The binder covers a patch of a bacterial gamma carbonic anhydrase family protein where glycine-rich loops and largely nonpolar strands lie beside a helix, with lysines around the margin. The binder itself is a helical minibinder of 76 residues. All structures and outcomes here come from computation, and none from measurement.

Target sequence: MVIEHHGKKPKIHSDAFVAETAVVIGDVTIGKDSSIWYGAVLRGDINSITIGERTSIQDNCVVHVDEDKPVVVGNDVTVGHGVILHGCKIGNKVLVGMGAVILDGAEIGDGAIVAAGAVVKEGQVVPPLTLVAGVPAQPKKKLDESVLEALKEHAEKYSKYAKTYSKDEN

Starting binder: SEESEEDRELLQLIIDAAYEQGFITESKREAFQEVAEIVANSGDEKDIVKFIMALEDEHGEEELEEFAEKIKEQAQ

The predicted pose of the binder on its target:
């Protein structure tokens, strides 16, 4: 469901996929070849949500904002099942593992991996090419630049998966 | 080694988090636990990343088996 809120309609690229049961509200921009999966909620009511290109917001994710904390997600990002993004900034070629929580003011650098179930605290900065895990999330491993291509390829895999669903959703 | 043991603990932490929150089955958990030792001992952070990507994929068990066998061959 795509819902206007206070005169703001979501801006969804024609090549993006939005699942029938996803709910996208208000000031939301979704880029080319990105996908919003089943049961996900993106609520851009009191601030904006920007989703880049070839980025997947997977099943049952919740994306919400705060008055001074928009959500920005870059290109080639994988946001796994059941992730909560609240008022945060995520760079490019990031993997956010299933069930992770990223809170207001947090910043996730390019090529970072947020492991499954990790909780990134308010205002926490995860440097580029860093794997974080645990509750609260802590740096566990520095990643080589070659990981960027692998992360990009993983994101592209989900972009391709989404195209098969958009043909069948009718 | 100390690094291998740290990596082993890291991979187990990630597997348990996914399992305890209900995102992977017990069968998938067991499959990934069997491979975690091989990945931790490979000494290559790219193998850790591939392990995590497989964990995040619905069909990752199949990819995991092929991946583990490749690591064993390279270690010989």

Each mutant is made from the running best, initially the starting binder, and is compared with it. Mutations are always in the binder. In what follows, residues numbered up to 76 are the binder's, and those with higher numbers are the target's.

## Mutant 1

What does Q21→L + F23→Y + E45→D + M53→L do to the starting binder?

Prediction: The mutant ranks higher and becomes the running best, with all four mutations carried forward. The shorter D45 keeps its hydrogen bond to the backbone of target D144 and adds a salt bridge to K141. L53 retains methionine's contacts with A150, L151 and H154 on the target helix and also reaches L95. Y23 sits much as phenylalanine does, and L21 stays peripheral. Better charge pairing and nonpolar fit in binder helix 3 may explain the gain, though neither is tested alone.

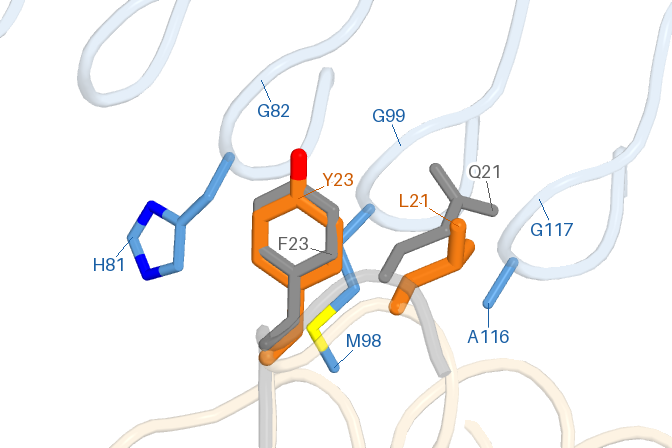
F23→Y and Q21→L near target H81, M98, G99 and G117, with old side chains gray, new ones orange and target residues blue. Only one of the repeated predictions is pictured each time, with dashes for its possible hydrogen bonds; the discussion ignores those that don't recur across predictions.

## Mutant 2

How does Y23→W + I24→T + E56→D + E58→K compare with the running best?

Prediction: It is predicted to bind far worse. D56, one carbon shorter than glutamate, still hydrogen-bonds to the backbone of target M98 but no longer reaches L95 or G97. In the binder loop, W23 loses G99. Positions 24 and 58 make little contact either way, so a poorer fit against the target loops is the likelier cause.

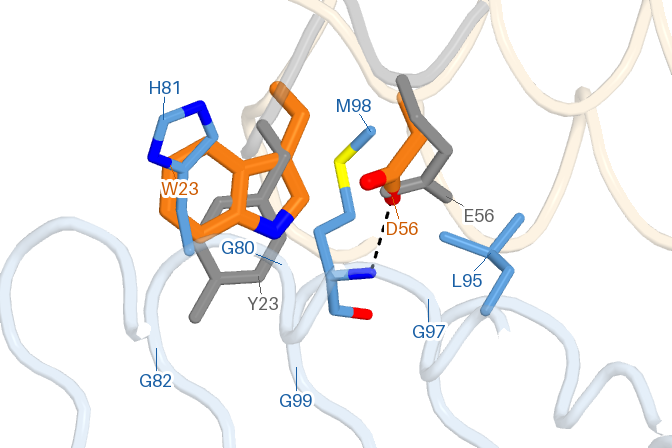
E56→D and Y23→W beside target H81, L95, G97, M98 and G99.

## Mutant 3

What follows from Y23→F + L53→D + E56→D + E58→T?

Prediction: The predicted effect is negative. D53 gains a hydrogen bond to target H154 and a salt bridge to K157, but gives up leucine's contacts with L95, A150 and L151. D56 loses L95, G97 and its bond to the M98 backbone, while F23 keeps tyrosine's contacts. The new polar bonds apparently do not repay these losses.

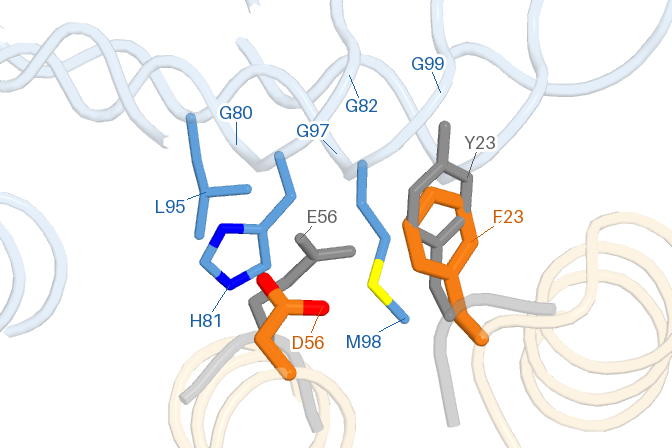
Y23→F and E56→D with target H81, L95, G97 and M98.

## Mutant 4

Where does A18→I + Y23→V + K46→Y + L53→K rank?

Prediction: It ranks far lower. V23 touches target M98 but lacks the ring's reach to H81 and G99. K53 keeps only H154, plausibly because a charged side chain suits the surrounding nonpolar patch poorly. A new hydrogen bond from Y46 to target E153 does not rescue the combination.

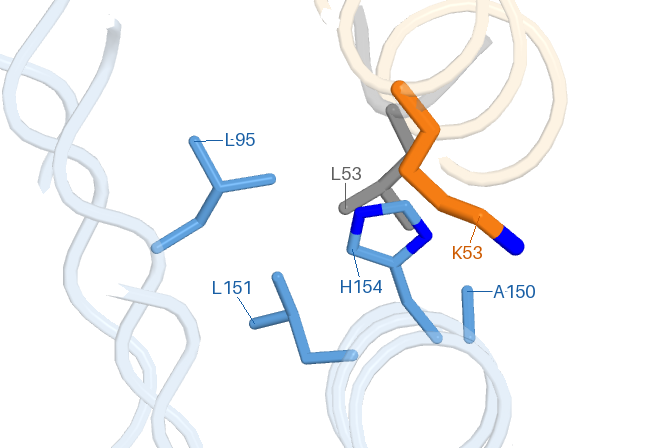
L53→K among target L95, A150, L151 and H154.

## Mutant 5

What is the effect of L21→Y + Y23→L + D57→L + E63→D?

Prediction: The set is computed to be strongly unfavorable. D57, in binder helix 3, lies against target H154, pairs with K157 and hydrogen-bonds to Y161. Leucine can form neither polar bond and only grazes the region around G80 and L95. L23 also loses H81 and G99, so both positions may contribute.

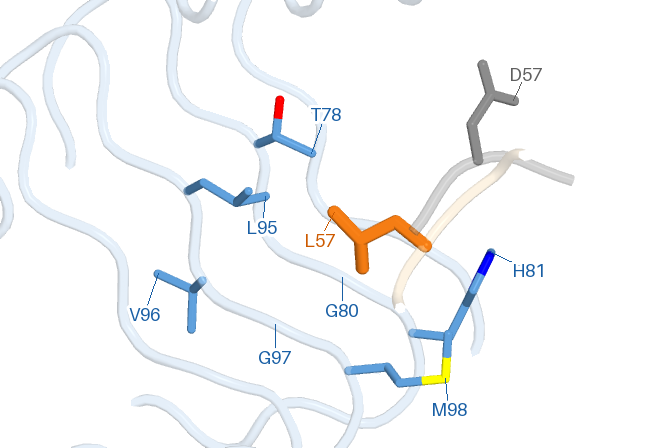
D57→L near target T78, G80, L95 and M98.

## Mutant 6

How does the binder respond to D7→K + I14→L + A17→N + L55→R?

Prediction: These mutations are predicted to be highly deleterious. In binder helix 1, K7 replaces an acid with a base and loses the salt bridge to target K141. L14 only brushes A115 and L131, where isoleucine fits closely. The E3 salt bridge to K141 also disappears, suggesting that this helix loosens its hold on the target strands.

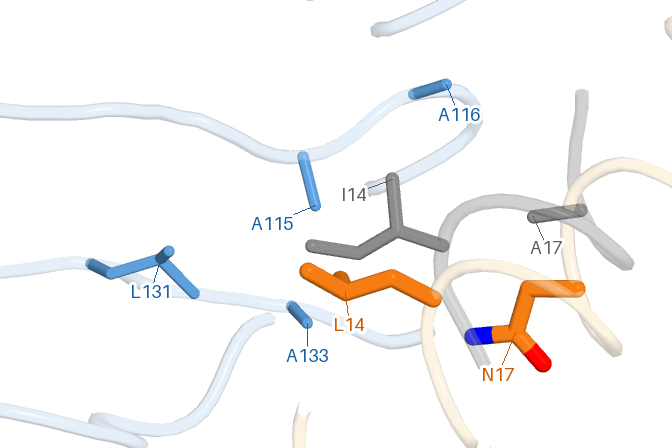
I14→L and A17→N facing target A115, A116, L131 and A133.

## Mutant 7

What happens with A17→V + K28→Q + I52→L + K72→R?

Prediction: This mutant is predicted to bind better and becomes the running best, keeping all four mutations. In helix 3, I52 only skims target L95 and L131, whereas L52 settles against I113. V17 remains marginal, and positions 28 and 72 make no lasting contact. Elsewhere, Y23 gains a hydrogen bond to the H81 backbone, A18 meets M98 and E56 meets G80, although a few other contacts fade. Leucine's different branching may help reseat the binder, but its share is not isolated.

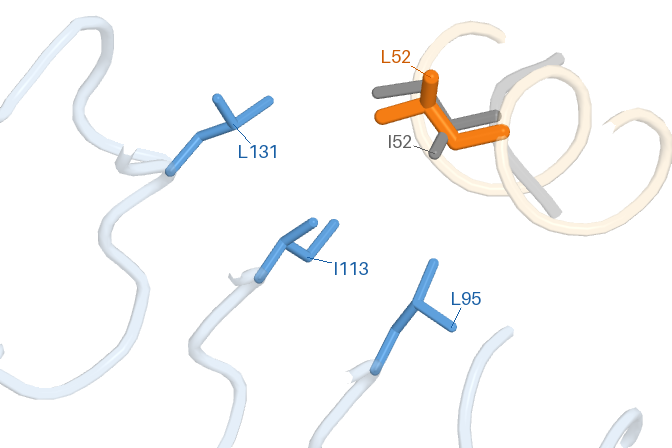
I52→L beside target L95, I113 and L131.

## Mutant 8

How does E2→R + V17→A + I48→F + E62→D fare?

Prediction: It is predicted to be neutral, so the running best stays. F48 keeps isoleucine's contact with target K141 and extends to L131, while A17 rests on A116. However, E3 loses its salt bridge to K141. Positions 2 and 62 lie off the interface, and the gains and losses may simply cancel.

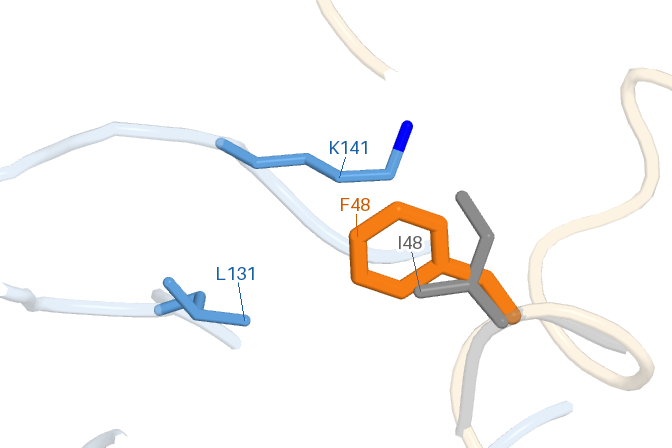
I48→F next to target L131 and K141.

## Mutant 9

What comes of L10→F + I14→L + V17→A + E56→L?

Prediction: The predicted effect is strongly negative. E56 hydrogen-bonds to the target backbone at H81 and M98. Leucine stays against G80 and M98 but cannot make those bonds, which suggests that filling the space is not enough. L14 also draws back from A115, while F10 preserves the contacts with L131 and K140.

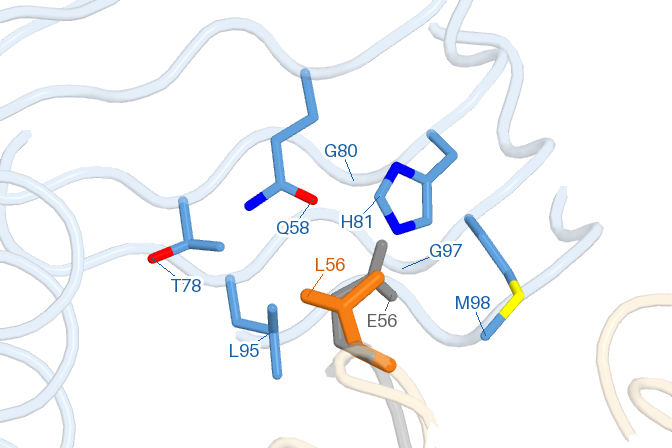
E56→L among target G80, H81, L95, G97 and M98.

## Mutant 10

Where does Y23→F + K50→R + G60→S + K70→R stand?

Prediction: It ranks about level with the running best and is not carried forward. F23 loses the hydrogen bond to the target H81 backbone, yet its ring still covers H81 and M98 and adds G99. R50 stays on A150 and gains a salt bridge to E153, while positions 60 and 70 remain clear of the target. Either the tyrosine hydroxyl matters little or the new contacts offset its loss.

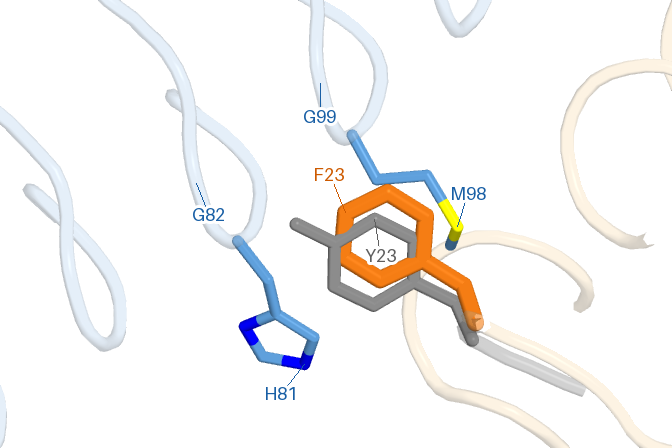
Y23→F against target H81, G82, M98 and G99.

## Mutant 11

What results from the aromatic set V49→Y + L53→F + L55→Y + D57→Y?

Prediction: The design is predicted to bind much worse. Y49 trades valine's contacts with target I113 and L151 for L143 and a hydrogen bond to the D144 backbone. Y57 lies along the target helix without aspartate's bonds to H154 and K157. Although F53 keeps leucine's partners and Y55 reaches M98, the added bulk may keep helix 3 from seating well.

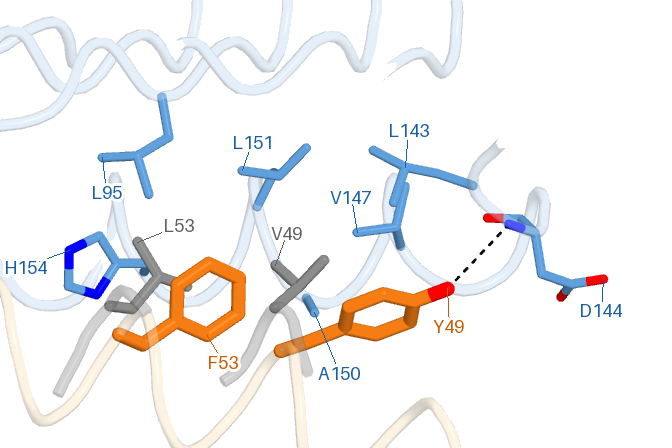
L53→F and V49→Y with target L95, L143, V147, L151 and H154.

## Mutant 12

How does D7→R + V17→E + A18→L + L53→I compare?

Prediction: It ranks far below the running best. R7 puts a positive charge beside target K141 in place of a salt bridge, and E3 loses its pairing there too. I53 keeps H154 but loses L95 and L151, hinting that shape matters here as well as nonpolar character. Binder Y23 also leaves H81.

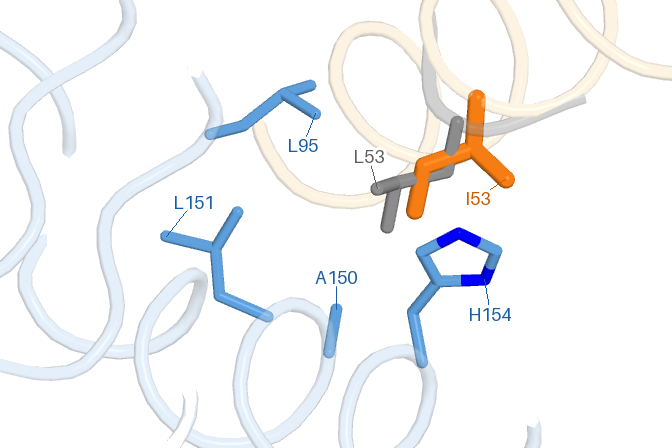
L53→I near target L95, A150, L151 and H154.

## Mutant 13

What does E3→M + I14→T + L55→F + D57→E change?

Prediction: The combination is computed to be very unfavorable. M3 cannot form the salt bridge to target K141, and the smaller, more polar T14 shifts from A115 to A116. E57 still pairs with K157 but loses its hydrogen bond and contact with H154. Keeping the charge at 57 may not suffice, though the helix 1 mutations could equally be responsible.

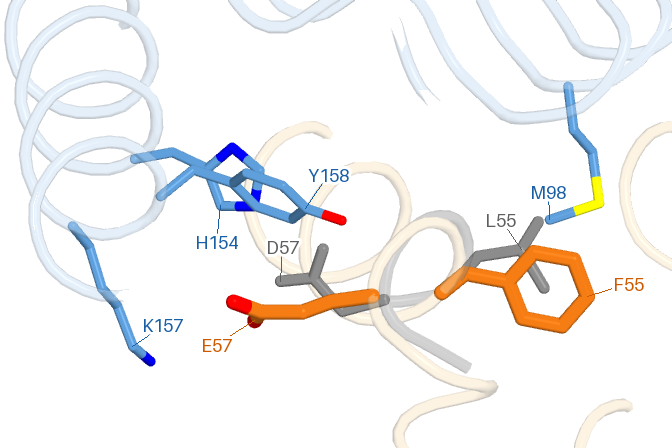
D57→E and L55→F beside target M98, H154, K157 and Y158.

## Mutant 14

What is the outcome of E3→M + L10→P + L55→E + E56→R?

Prediction: The mutant is predicted to bind far worse. It cannot be placed reliably on the target, so its contacts are unknown. Proline could disrupt helix 1 where L10 meets target L131 and K140, and the long, positive arginine may not fit the loop site that E56 occupies.

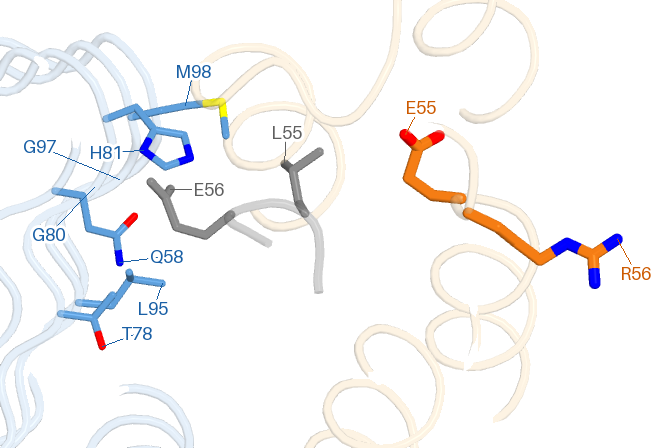
E56→R and L55→E, with the mutant laid onto the running best's pose near target G80, H81, L95 and M98.

## Mutant 15

How does L21→Y + I48→F + K50→F + E56→Q rank?

Prediction: It ranks much lower. None of the new side chains stays in touch with the target, so position 48 loses K141, 50 loses A150 and 56 loses its whole loop site. Since F48 is tolerated in mutant 8, the other mutations are likelier causes, but the contacts cannot single one out.

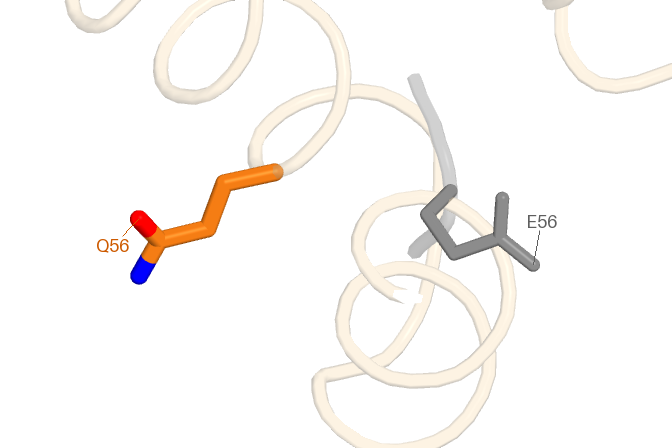
E56→Q, with the running best laid onto the mutant's pose and no target residue near enough to draw.

## Mutant 16

What effect does D7→G + Y23→W + V49→T + D57→N have?

Prediction: The set is predicted to be severely deleterious. No dependable bound arrangement emerges, so any explanation rests on the old contacts. The mutations remove acids that pair with target K141 and K157, enlarge the ring beside H81, and put a hydroxyl where valine meets the nonpolar I113, V147 and L151.

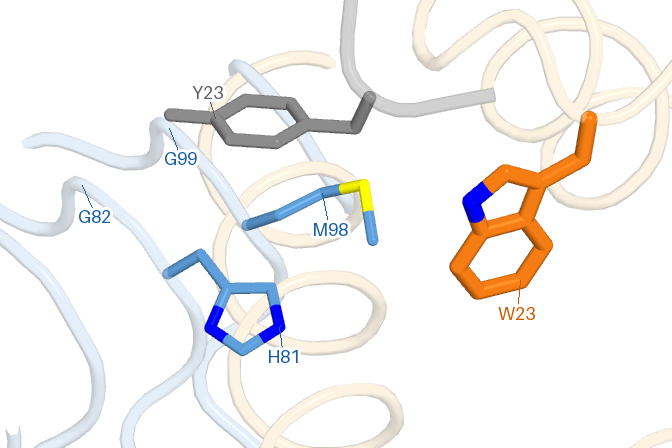
Y23→W, with the mutant laid onto the running best's pose beside target H81, G82, M98 and G99.

## What this target wants

The overall best is mutant 7, which ranks far higher than the starting binder and has a confidently predicted interface. It carries A17→V + Q21→L + F23→Y + K28→Q + E45→D + I52→L + M53→L + K72→R.

Final binder: SEESEEDRELLQLIIDVAYELGYITESQREAFQEVAEIVANSGDDKDIVKFLLALEDEHGEEELEEFAEKIREQAQ

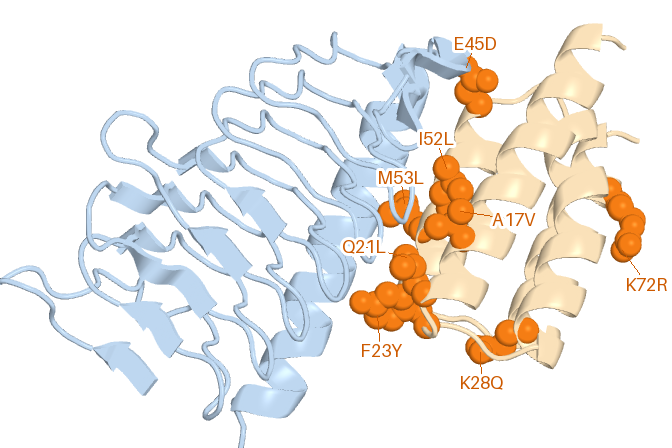
The whole final complex, with the target pale blue, the binder pale orange and side chains that differ from the start as orange spheres.

Because every mutant changes several residues, preferences at single positions are inferences. The predictions favor an aliphatic center on binder helix 3, with V49, L52 and L53 covering target L95, I113, V147 and L151. Helix 1 extends this nonpolar face through L10 on L131, I14 on A115 and A18 on M98. At loop position 23, they favor tyrosine or phenylalanine against target H81 and M98.

Around that center, the predictions favor acids of particular lengths. Glutamate at 56 reaches the target backbone at H81 and M98, aspartate at 57 engages H154 and K157, and E3, D7 and D45 pair with K141.

The changes to avoid are those seen only in lower-ranking mutants: a positive charge at 7, leucine or threonine at 14, tryptophan or an aliphatic residue at 23, tyrosine or threonine at 49, a charged, beta-branched or aromatic residue at 53, and every tested replacement of E56 or D57, even by the other acid.